User: The target surface here poses a mixed problem: greasy side chains lie in a shallow patch ringed by lysines and acids. A binder has to cover the first without stranding its own polar groups or setting like charges against the second. The target is a ribosomal protein L7Ae/L30e/S12e/Gadd45 family protein from Eubacteriaceae, and the binder is an antibody Fv.

Target sequence: MVEKEMNRETLKLVVVATDTSDRIWAKYERFCKEKGIPALRASTKEELGKAVGKKAAAVAGFKDQNQSDNLVKLYENLKETGGVL

Starting Fv, heavy chain (H:) and light chain (L:): VH: EVQLLESGGGVVQPGGSLRLSCAASGFTFSTYGMNWVRQAPGRGLEWVSAISDDGSSTYYADSVKGRFTISRDNSKNTLYLQMNSLRAEDTAVYYCAKEGLQITGPGDFGSLSYWGQGTLVTVSS VL: DIVMTQSPLSLPVTPGEPASISCRSSQSVLYGNSFNYLDWYLQKPGQSPQLLIYLASIRFSGVPDRFSGSGSGTDFTLKISRVEAEDVGVYYCMQSFQTPPTFGQGTRLEIK

A model of the two together, with the target as the first chain:
């Protein structure tokens, strides 16, 4: 229920896992653009789930700027090396 | 290790054409946007063109629109810049640059995480 | 187009001392109260540019921690806590907030 977690203007970053469909990405990309929320397509459902304390997650939102900065830096390194979390 | 190697620069008369190539290695080329940036002798950096990871979107500086065409061949890990109707003001070192991770915003443009060594284009009569 | 203005244009520094470079954009590059789409690049003599800082404050891989970026909206600063001889070159800021991406005019850092 990402819409409910839209506790509105508190989200700093939305991450959509790369092993989701392009349709899911397009949905959240559009939704985030309407709300002015930066979005990133990165990670896998399994790795993103671990980042939020779940077995898997297709989409996750993050409210903390420092955490969001660290995630971007982490995913930048992983994409560059072809690794995952 | 990410490597980008430009080639195809040279001396050409005004009105002439050149095709630049950028050979990429050390990363999954097809998952990153690519850019051309130029630097006239003794001058600063000027963005020229960008292309999305799958080639579906292309972008050009106003100064080169209609004359330059960016393209890529993901099966060959190669970025191209076709430069037609060259002018003296196009004289520059041309750099190939790889985008990093793209975070959405009002534009479709990422940071330029790695750059090639550049290839010199001289347009002189 | 967003105009990027750097100051100073020339910055002589004694090794071991701090350095600070300013970049101002003609309009805000902050998106979503989250990220500023502002990068810093270094071009060492005879070399191609290299990324130092992206999204205003995130240090790129392999960049020493003596480099830091700060600022938000329209005013940004790159700081070098202790300048080393290898830091000589021209520093550029760039905005990627909107097309076309645009660079500042550059700041030449040199050892005096």
């Amino acid at each position: 229920m990402v819409e409910k977690e839209m506790n509105r203007e508190t989200l700093k970053l939305v991450v959509v896992a790369t092993d989701t469909s392009d349709r899911i990405w397009a949905k959240y990309e559009r939704f985030c653009k309407e709300k002015g929320i930066p979005a990133l397509r990165a990670s896998t459902k399994e790795e993103l789930g671990k980042a939020v304390g779940k077995k898997a997650a297709a989409v996750a939102g993050f409210k903390d700027q420092n955490q969001s900065d660290n995630l971007v830096k982490l995913y930048e390194n992983l994409k560059e090396t072809g690794g995952v979390l | 290790e990410v490597q980008l190697l430009e080639s195809g620069g040279g001396v050409v008369q005004p009105g002439g054409s050149l095709r630049l190539s950028c050979a990429a290695s050390g990363f999954t080329f097809s998952t990153y946007g690519m850019n051309w940036v130029r630097q006239a002798p003794g001058r600063g950096l000027e963005w020229v063109s960008a292309i999305s990871d799958d080639g579906s979107s292309t972008y050009y500086a106003d100064s080169v629109k209609g004359r330059f065409t960016i393209s890529r061949d993901n099966s060959k890990n190669t970025l191209y810049l076709q430069m037609n109707s060259l002018r003296a003001e196009d004289t520059a070192v041309y750099y190939c640059a790889k985008e990093g991770l793209q975070i959405t915003g009002p534009g479709d443009f990422g940071s330029l995480s790695y750059w090639g060594q550049g290839t010199l284009v001289t347009v002189s009569s | 187009d967003i105009v990027m203005t750097q100051s100073p244009l020339s910055l002589p520094v004694t090794p071991g001392e701090p350095a600070s470079i300013s970049c101002r954009s003609s309009q805000s590059v902050l998106y979503g109260n989250s990220f500023n789409y502002l990068d810093w690049y270094l071009q060492k003599p005879g070399q191609s540019p290299q990324l130092l800082i992206y999204l205003a404050s995130i240090r790129f891989s392999g960049v020493p921690d003596r480099f830091s970026g700060s600022g938000s909206g329209t005013d940004f600063t790159l700081k070098i806590s202790r300048v080393e001889a290898e830091d000589v070159g021209v520093y550029y800021c760039m905005q990627s907030f909107q097309t076309p991406p645009t660079f500042g005019q550059g700041t030449r850092l040199e050892i005096k």

What does the starting design do at this site?

Advisor: Residues are numbered sequentially along each chain; those without a prefix belong to the target. In the starting model, H:L101 and H:I103 of CDR-H3 and L:F35 and L:I58 of the light chain cover the greasy patch around L13, P38, L40 and V72. H:K98 pairs with the acid E80, and H:T104 hydrogen-bonds to A39. All structures and outcomes here are model-based predictions; none has been tested by experiment.

User: Take a first candidate with H:I103V and H:Y114R in CDR-H3 and L:F60A in CDR-L2. How does it fare?

Advisor: It is favored by the calculation and becomes the best design so far. H:I103 touches P38 and V72; the smaller valine keeps only V72. H:Y114 lies against E80, where arginine forms a salt bridge instead, and H:V2 also comes to rest on E80. L:F60 only grazes E76, and alanine makes no lasting contact. Matching E80 with a positive charge may help, but the three edits are not separated.

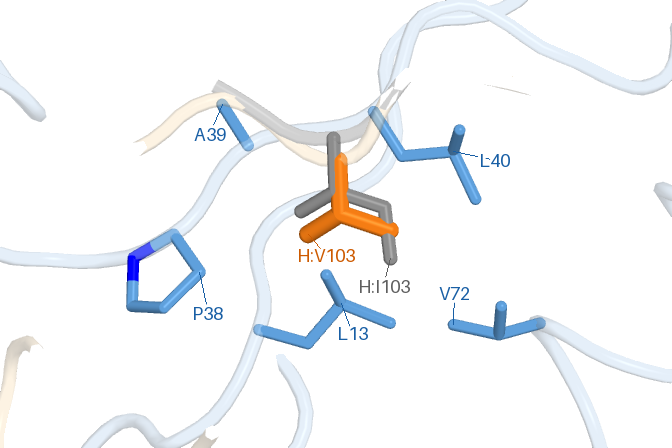
Close-up of H:I103V with the target's L13, P38, A39, L40 and V72; the old side chain is gray, the new one orange and the target's residues blue. Here and below, any dashes link polar atoms that lie close in one sampled model; the text follows the consensus of the predictions, so the two can differ.

User: Now H:G100Y and H:V103A in CDR-H3, with L:I58V in CDR-L2?

Advisor: This candidate is computed to be strongly unfavorable, so the best design so far stands. Before the edits, H:G100 lightly meets E76, H:V103 covers V72, and L:I58 spans D69, V72 and K73. Afterwards the model finds no reliable placement for the binder, so there are no new contacts to interpret. One plausible factor is size: alanine and valine offer less greasy surface, while tyrosine adds bulk where glycine had none.

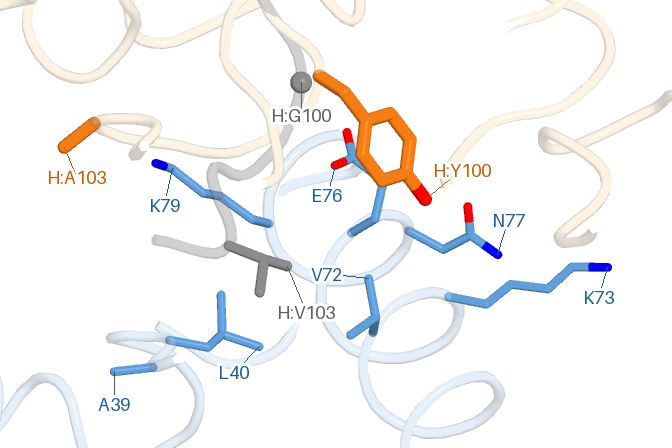
Close-up of H:V103A and H:G100Y, laid onto the earlier design's pose, near the target's A39, L40, V72, K73, E76, N77 and K79.

User: What about two tyrosines turned into isoleucine, H:Y32I in CDR-H1 and L:Y54I in the light-chain framework?

Advisor: The modelled interface improves, and both edits are carried forward. H:Y32 rests on K79, while isoleucine only brushes it. L:Y54 has light contact with V72, K73 and E76; isoleucine settles more firmly on E76. Nearby, H:L101 gains V72 but loses its backbone hydrogen bond to E76. H:S113 now bonds to E80 and the backbone of L:S61 to E76, while H:V2 leaves E80 and the backbone of H:T31 lets go of K79. With gains and losses on both sides, the contacts don't explain the improvement.

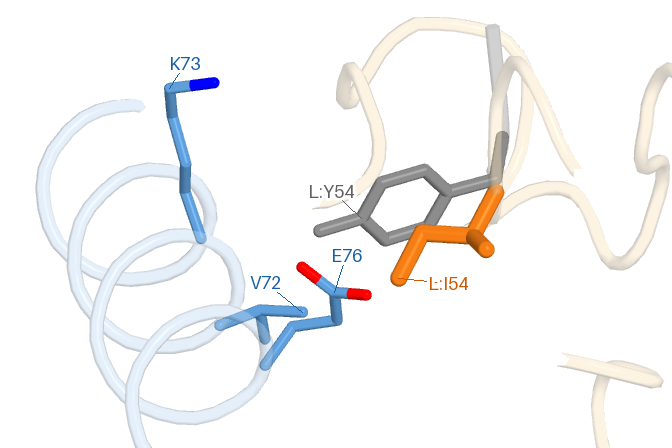
Close-up of L:Y54I beside the target's V72, K73 and E76.

User: Next, H:E99Y in CDR-H3, L:F35W in CDR-L1 and L:R59K in CDR-L2?

Advisor: The calculation disfavors this set, and it is dropped. L:F35 touches L13, P38, S68, D69 and V72. Tryptophan keeps P38, S68 and V72, adds Q65 and a side-chain hydrogen bond to the backbone of K12, but gives up L13 and D69. L:K59 stays near K73, also positive, without the backbone hydrogen bond that L:R59 makes there. H:E99 merely grazes K79, and tyrosine loses even that. Tryptophan's extra size may disturb the fit, since L:N33 and L:S34 both lose hydrogen bonds to K12, though the other edits may share the blame.

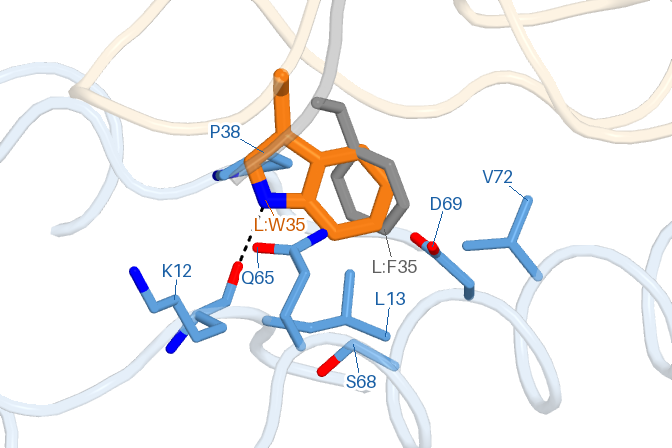
Close-up of L:F35W with the target's K12, L13, P38, Q65, S68, D69 and V72.

User: Suppose H:R114 goes back to tyrosine, H:R114Y, together with L:I58F in CDR-L2?

Advisor: That pair is predicted to be severely damaging, and the best design so far is kept. L:F58 touches the same D69, V72 and K73 as isoleucine. Around it, however, H:L101 loses V72 and L:F35 loses D69. H:R114 has only light contact with E80 by this stage, and tyrosine has none; H:S113 also loses its hydrogen bond to E80. The bulkier phenylalanine may push its neighbors out of place, but the pair leaves each edit's share unknown.

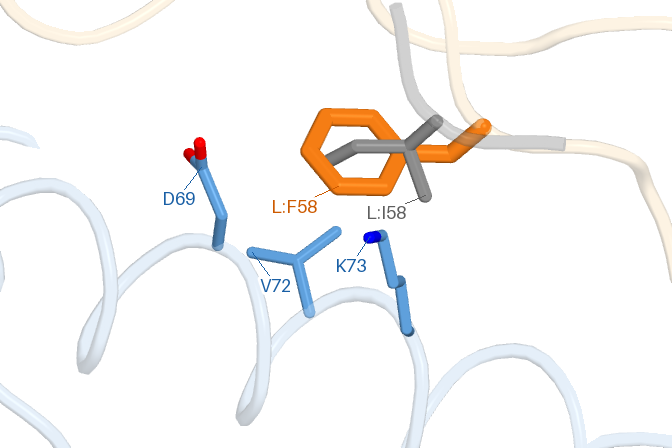
Close-up of L:I58F against the target's D69, V72 and K73.

User: And L:F35R in CDR-L1 with L:I58L in CDR-L2?

Advisor: The modelled interface deteriorates sharply, so neither edit is kept. L:R35 forms a salt bridge with D69 and a hydrogen bond to the backbone of S68, yet it keeps only P38 of the greasy contacts, losing L13 and V72. L:L58 holds the same three residues as isoleucine. H:L101 also leaves L40, and L:S34 loses its bond to the backbone of K12. A likely reason is that a charged side chain suits this greasy pocket poorly, even with an acid at its edge.

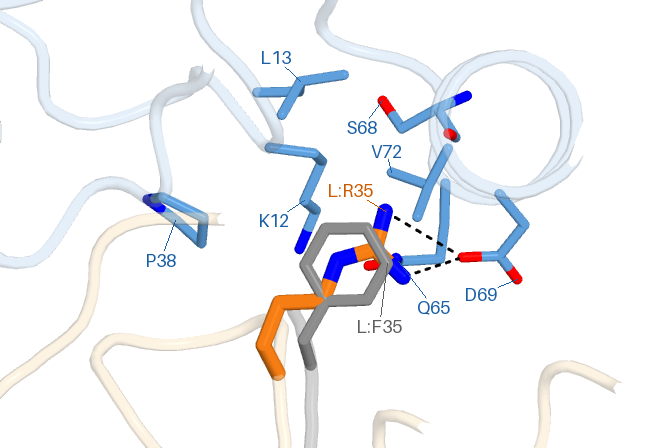
Close-up of L:F35R with the target's K12, L13, P38, Q65, S68, D69 and V72.

User: What if L:F35 becomes tyrosine instead, L:F35Y, alongside H:Q102R in CDR-H3?

Advisor: This one is predicted to be tolerated, about level with the best design so far, which is retained. L:Y35 keeps P38 and gains hydrogen bonds to S68 and D69, to backbone and side chains alike, but loses L13 and V72. H:R102 only skims A39 and L40, as glutamine did, and H:T104 loses W25. The polar gains at L:35 may offset the greasy contact given up.

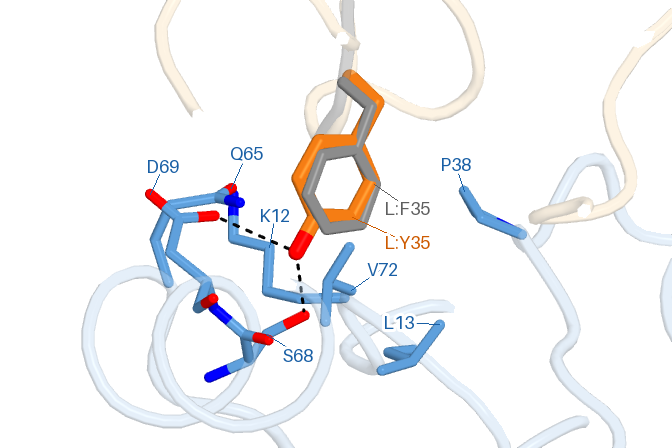
Close-up of L:F35Y with the target's K12, L13, P38, Q65, S68, D69 and V72.

User: Try three light-chain edits: L:Y37F in CDR-L1, and L:I58V and L:A60G in CDR-L2?

Advisor: They are computed to be unfavorable together, and none is adopted. L:V58 still reaches V72 and K73 but not D69, which fits valine's smaller size. L:Y37 has slight contact with P38 that phenylalanine lacks, while L:G60 grazes E76 just as alanine did. Elsewhere, H:D108 loses its salt bridge with K33, and L:S61 no longer rests on N77.

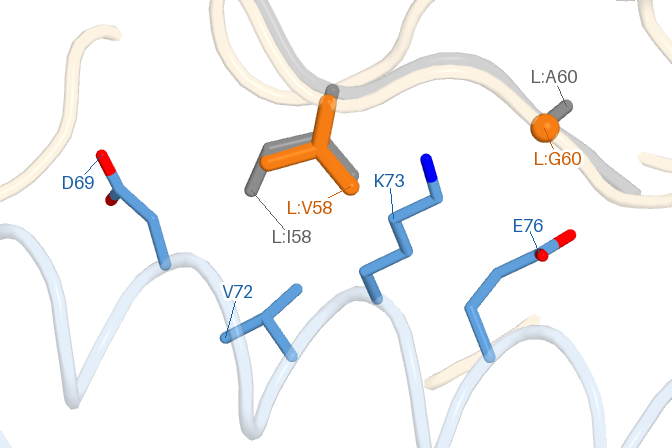
Close-up of L:I58V and L:A60G near the target's D69, V72, K73 and E76.

User: How about L:S34A in CDR-L1 and L:R59H in CDR-L2?

Advisor: The calculation sees no real change, so the best design so far stays in place. L:S34 bonds through its side chain to the backbone of K12; alanine cannot, but it still touches K12 and P38 and keeps its own backbone hydrogen bond to Q65. L:H59 loses the backbone bond to K73 and lies only lightly near K73 and E76. Histidine usually carries less positive charge than arginine, which may ease repulsion from K73 and balance the losses.

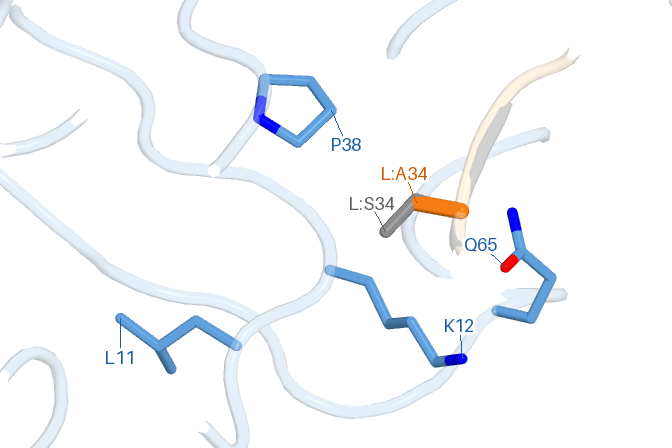
Close-up of L:S34A with the target's L11, K12, P38 and Q65.

User: Then L:Y31W and L:S34K in CDR-L1, with L:S61A in CDR-L2?

Advisor: Disfavored by the calculation, this candidate is set aside. L:Y31 touches G36 and P38, and tryptophan extends that to K33 and I37. L:K34 swaps the bond to the backbone of K12 for one to the backbone of G36. L:A61 loses its side-chain bond to N77 but keeps its backbone bond to E76. The backbones of L:N33 and L:R59 also lose their bonds to K12 and K73. Placing a lysine beside K12 probably adds repulsion, so wider aromatic contact alone doesn't rescue the set.

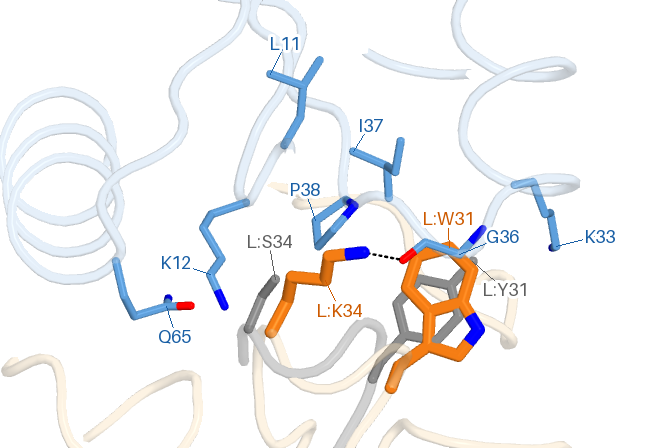
Close-up of L:S34K and L:Y31W with the target's L11, K12, K33, G36, I37, P38 and Q65.

User: Consider H:G100D and H:G105Y in CDR-H3, plus L:Y31N in CDR-L1?

Advisor: They are predicted to be highly damaging, and the best design so far is unchanged. Beforehand, H:G100 lightly meets K79 and E80, H:G105 skims K33, and L:Y31 covers G36 and P38. The edited binder gets no dependable placement, so its contacts can't be read. Added bulk at two glycines is one possible cause; losing the aromatic ring at L:31 is another difference.

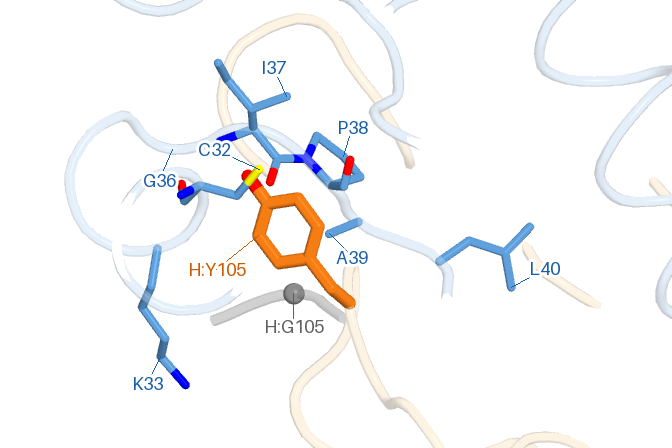
Close-up of H:G105Y, laid onto the earlier design's pose, near the target's C32, K33, G36, I37, P38, A39 and L40.

User: What happens with two phenylalanines in CDR-L2, L:I58F and L:A60F?

Advisor: The interface is computed to worsen greatly, and both are rejected. L:F58 again meets D69, V72 and K73, and L:F60 gains contact with E76 and E80. Yet H:L101 loses V72, L:F35 loses D69, and the backbone of L:R59 loses K73. Two large rings may crowd this edge, their own contacts costing those of their neighbors.

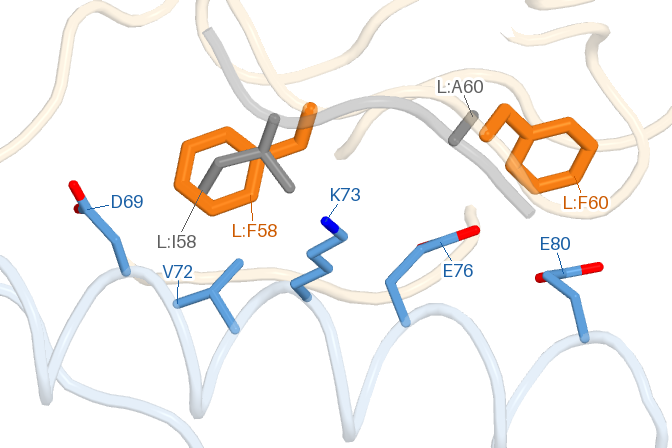
Close-up of L:I58F and L:A60F with the target's D69, V72, K73, E76 and E80.

User: And H:T104N and H:D108T in CDR-H3, with L:I54L in the framework?

Advisor: Predicted to be tolerated, the trio neither gains nor loses appreciably and is not carried forward. H:N104 keeps W25 and the backbone-to-backbone bond with A39. Its side chain bonds to E29 rather than to the backbone of A39. H:T108 cannot form the salt bridge that H:D108 has with K33, and L:L54 rests on E76 as isoleucine did. The new polar bond at H:104 may help make up for the lost ion pair.

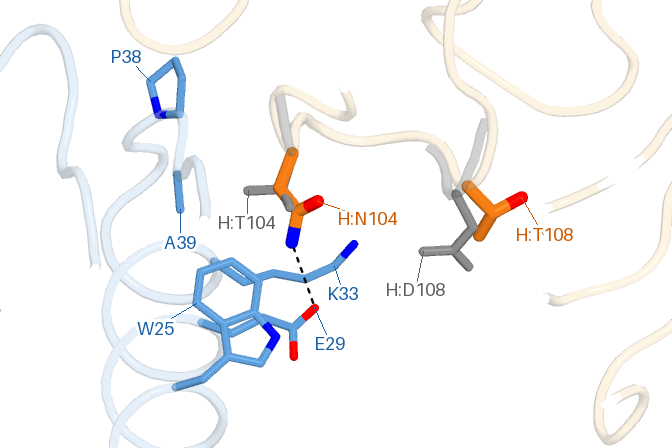
Close-up of H:T104N and H:D108T with the target's W25, E29, K33, P38 and A39.

User: If H:T104 becomes serine, H:T104S, with L:Y31R and L:G32N in CDR-L1?

Advisor: The modelled interface deteriorates, and the best design so far remains. H:S104 keeps both hydrogen bonds to A39 but loses W25, plausibly because serine lacks threonine's methyl group. L:R31 bonds to the backbone of K33 and keeps G36 but loses P38, while L:N32 makes firmer contact with G36 than glycine did. No single edit can be held responsible.

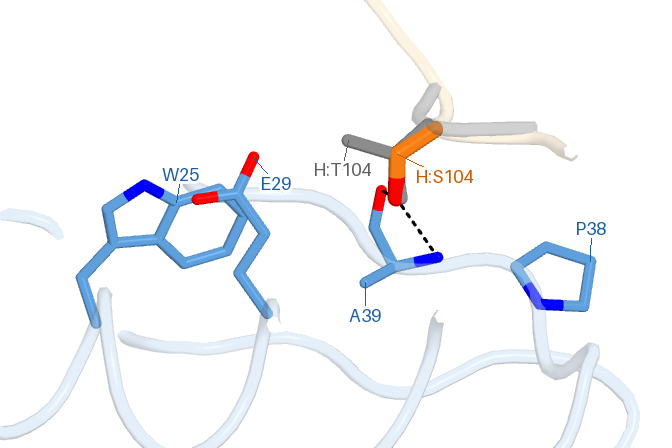
Close-up of H:T104S with the target's W25, E29, P38 and A39.

User: Next, two CDR-H3 edits, H:Q102R and H:F109L?

Advisor: They are computed to be favorable and are carried into the best design so far. The contacts offer no explanation: H:R102 skims A39 and L40 just as glutamine did, H:109 has no lasting target contact with either side chain, and the salt bridge from H:D108 to K33 is even lost. An effect within the binder is possible, but the contacts cannot show it.

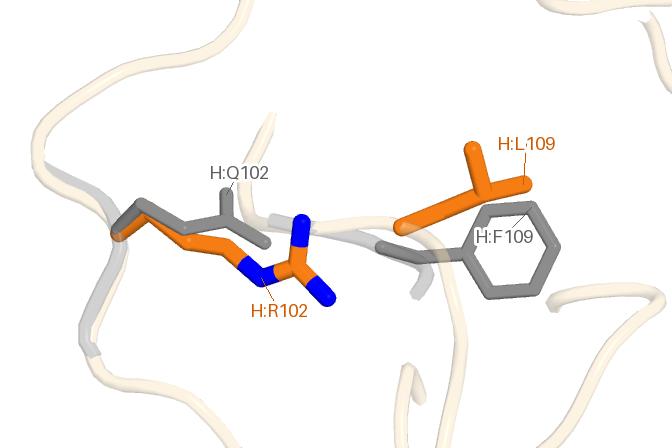
Close-up of H:Q102R and H:F109L, with no target residue close enough to be drawn.

User: Finally, H:G100A in CDR-H3 with L:G32Y and L:F35Y in CDR-L1?

Advisor: This set is strongly disfavored by the calculation and is not kept. L:Y35 holds P38 and V72 and bonds to D69, but loses L13 and S68. L:Y32 rests on G36, which glycine only grazed, and H:A100 has light contact with E76 and E80. Meanwhile H:L101 loses V72, L:Y31 loses P38 and L:S34 loses K12. Added bulk at the two glycines may shift these neighbors.

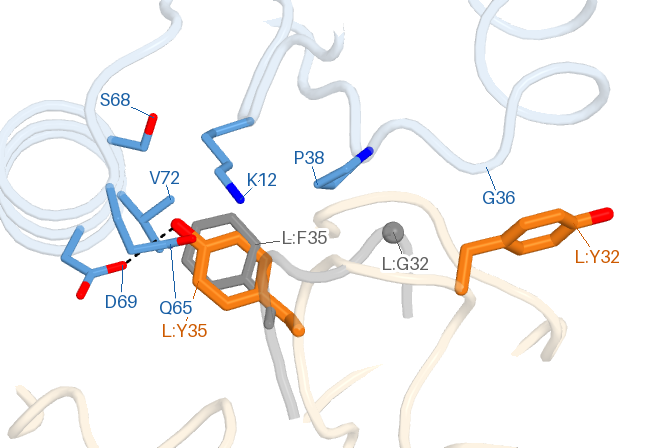
Close-up of L:F35Y and L:G32Y with the target's K12, G36, P38, Q65, S68, D69 and V72.

User: Which design is best overall, and what does this target want from a binder?

Advisor: The best overall is the one that took up H:Q102R and H:F109L, on top of H:I103V, H:Y114R, L:F60A, H:Y32I and L:Y54I. It is predicted to be far better than the start.

Final Fv, heavy chain (H:) and light chain (L:): VH: EVQLLESGGGVVQPGGSLRLSCAASGFTFSTIGMNWVRQAPGRGLEWVSAISDDGSSTYYADSVKGRFTISRDNSKNTLYLQMNSLRAEDTAVYYCAKEGLRVTGPGDLGSLSRWGQGTLVTVSS VL: DIVMTQSPLSLPVTPGEPASISCRSSQSVLYGNSFNYLDWYLQKPGQSPQLLIILASIRASGVPDRFSGSGSGTDFTLKISRVEAEDVGVYYCMQSFQTPPTFGQGTRLEIK

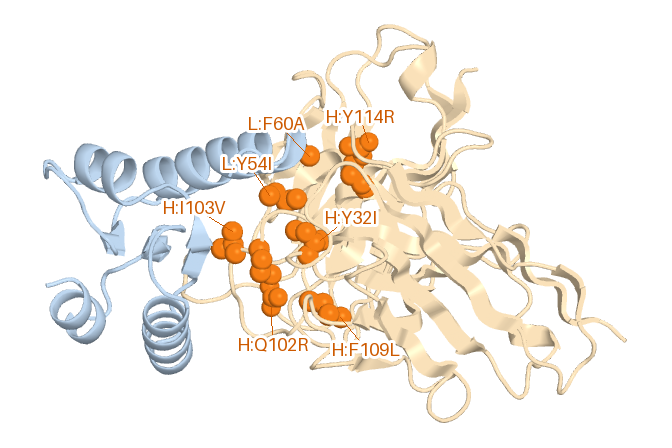
The whole final complex, with the target pale blue, the binder pale orange and the side chains that differ from the start as orange spheres.

The predictions favor a greasy core made by H:L101, H:V103, L:F35 and L:I58 over L13, P38, L40 and V72. At H:103, valine appears in an improved design, whereas alanine appears in a failed one. At L:35, a flat aromatic seems best: tyrosine is tolerated in one set but not another, and the sets with tryptophan or arginine fare worse. At L:58, every set replacing isoleucine loses ground, though none tests that position alone.

Around this core, the predictions favor matched polar contacts: H:K98 with E80, H:T104 with A39, and L:S34 with K12, although the set with alanine at L:34 holds level. L:Y31 is best left as a tyrosine over G36 and P38, since all three sets that change it do worse. The salt bridge from H:D108 to K33 looks dispensable, as the final design lacks it.

What to avoid, with the same caution about combined edits, is bulk at H:G100, large aromatics at L:60, and a lysine at L:34 beside K12. More contact is not always better: several disfavored candidates gain contacts while neighboring residues lose theirs.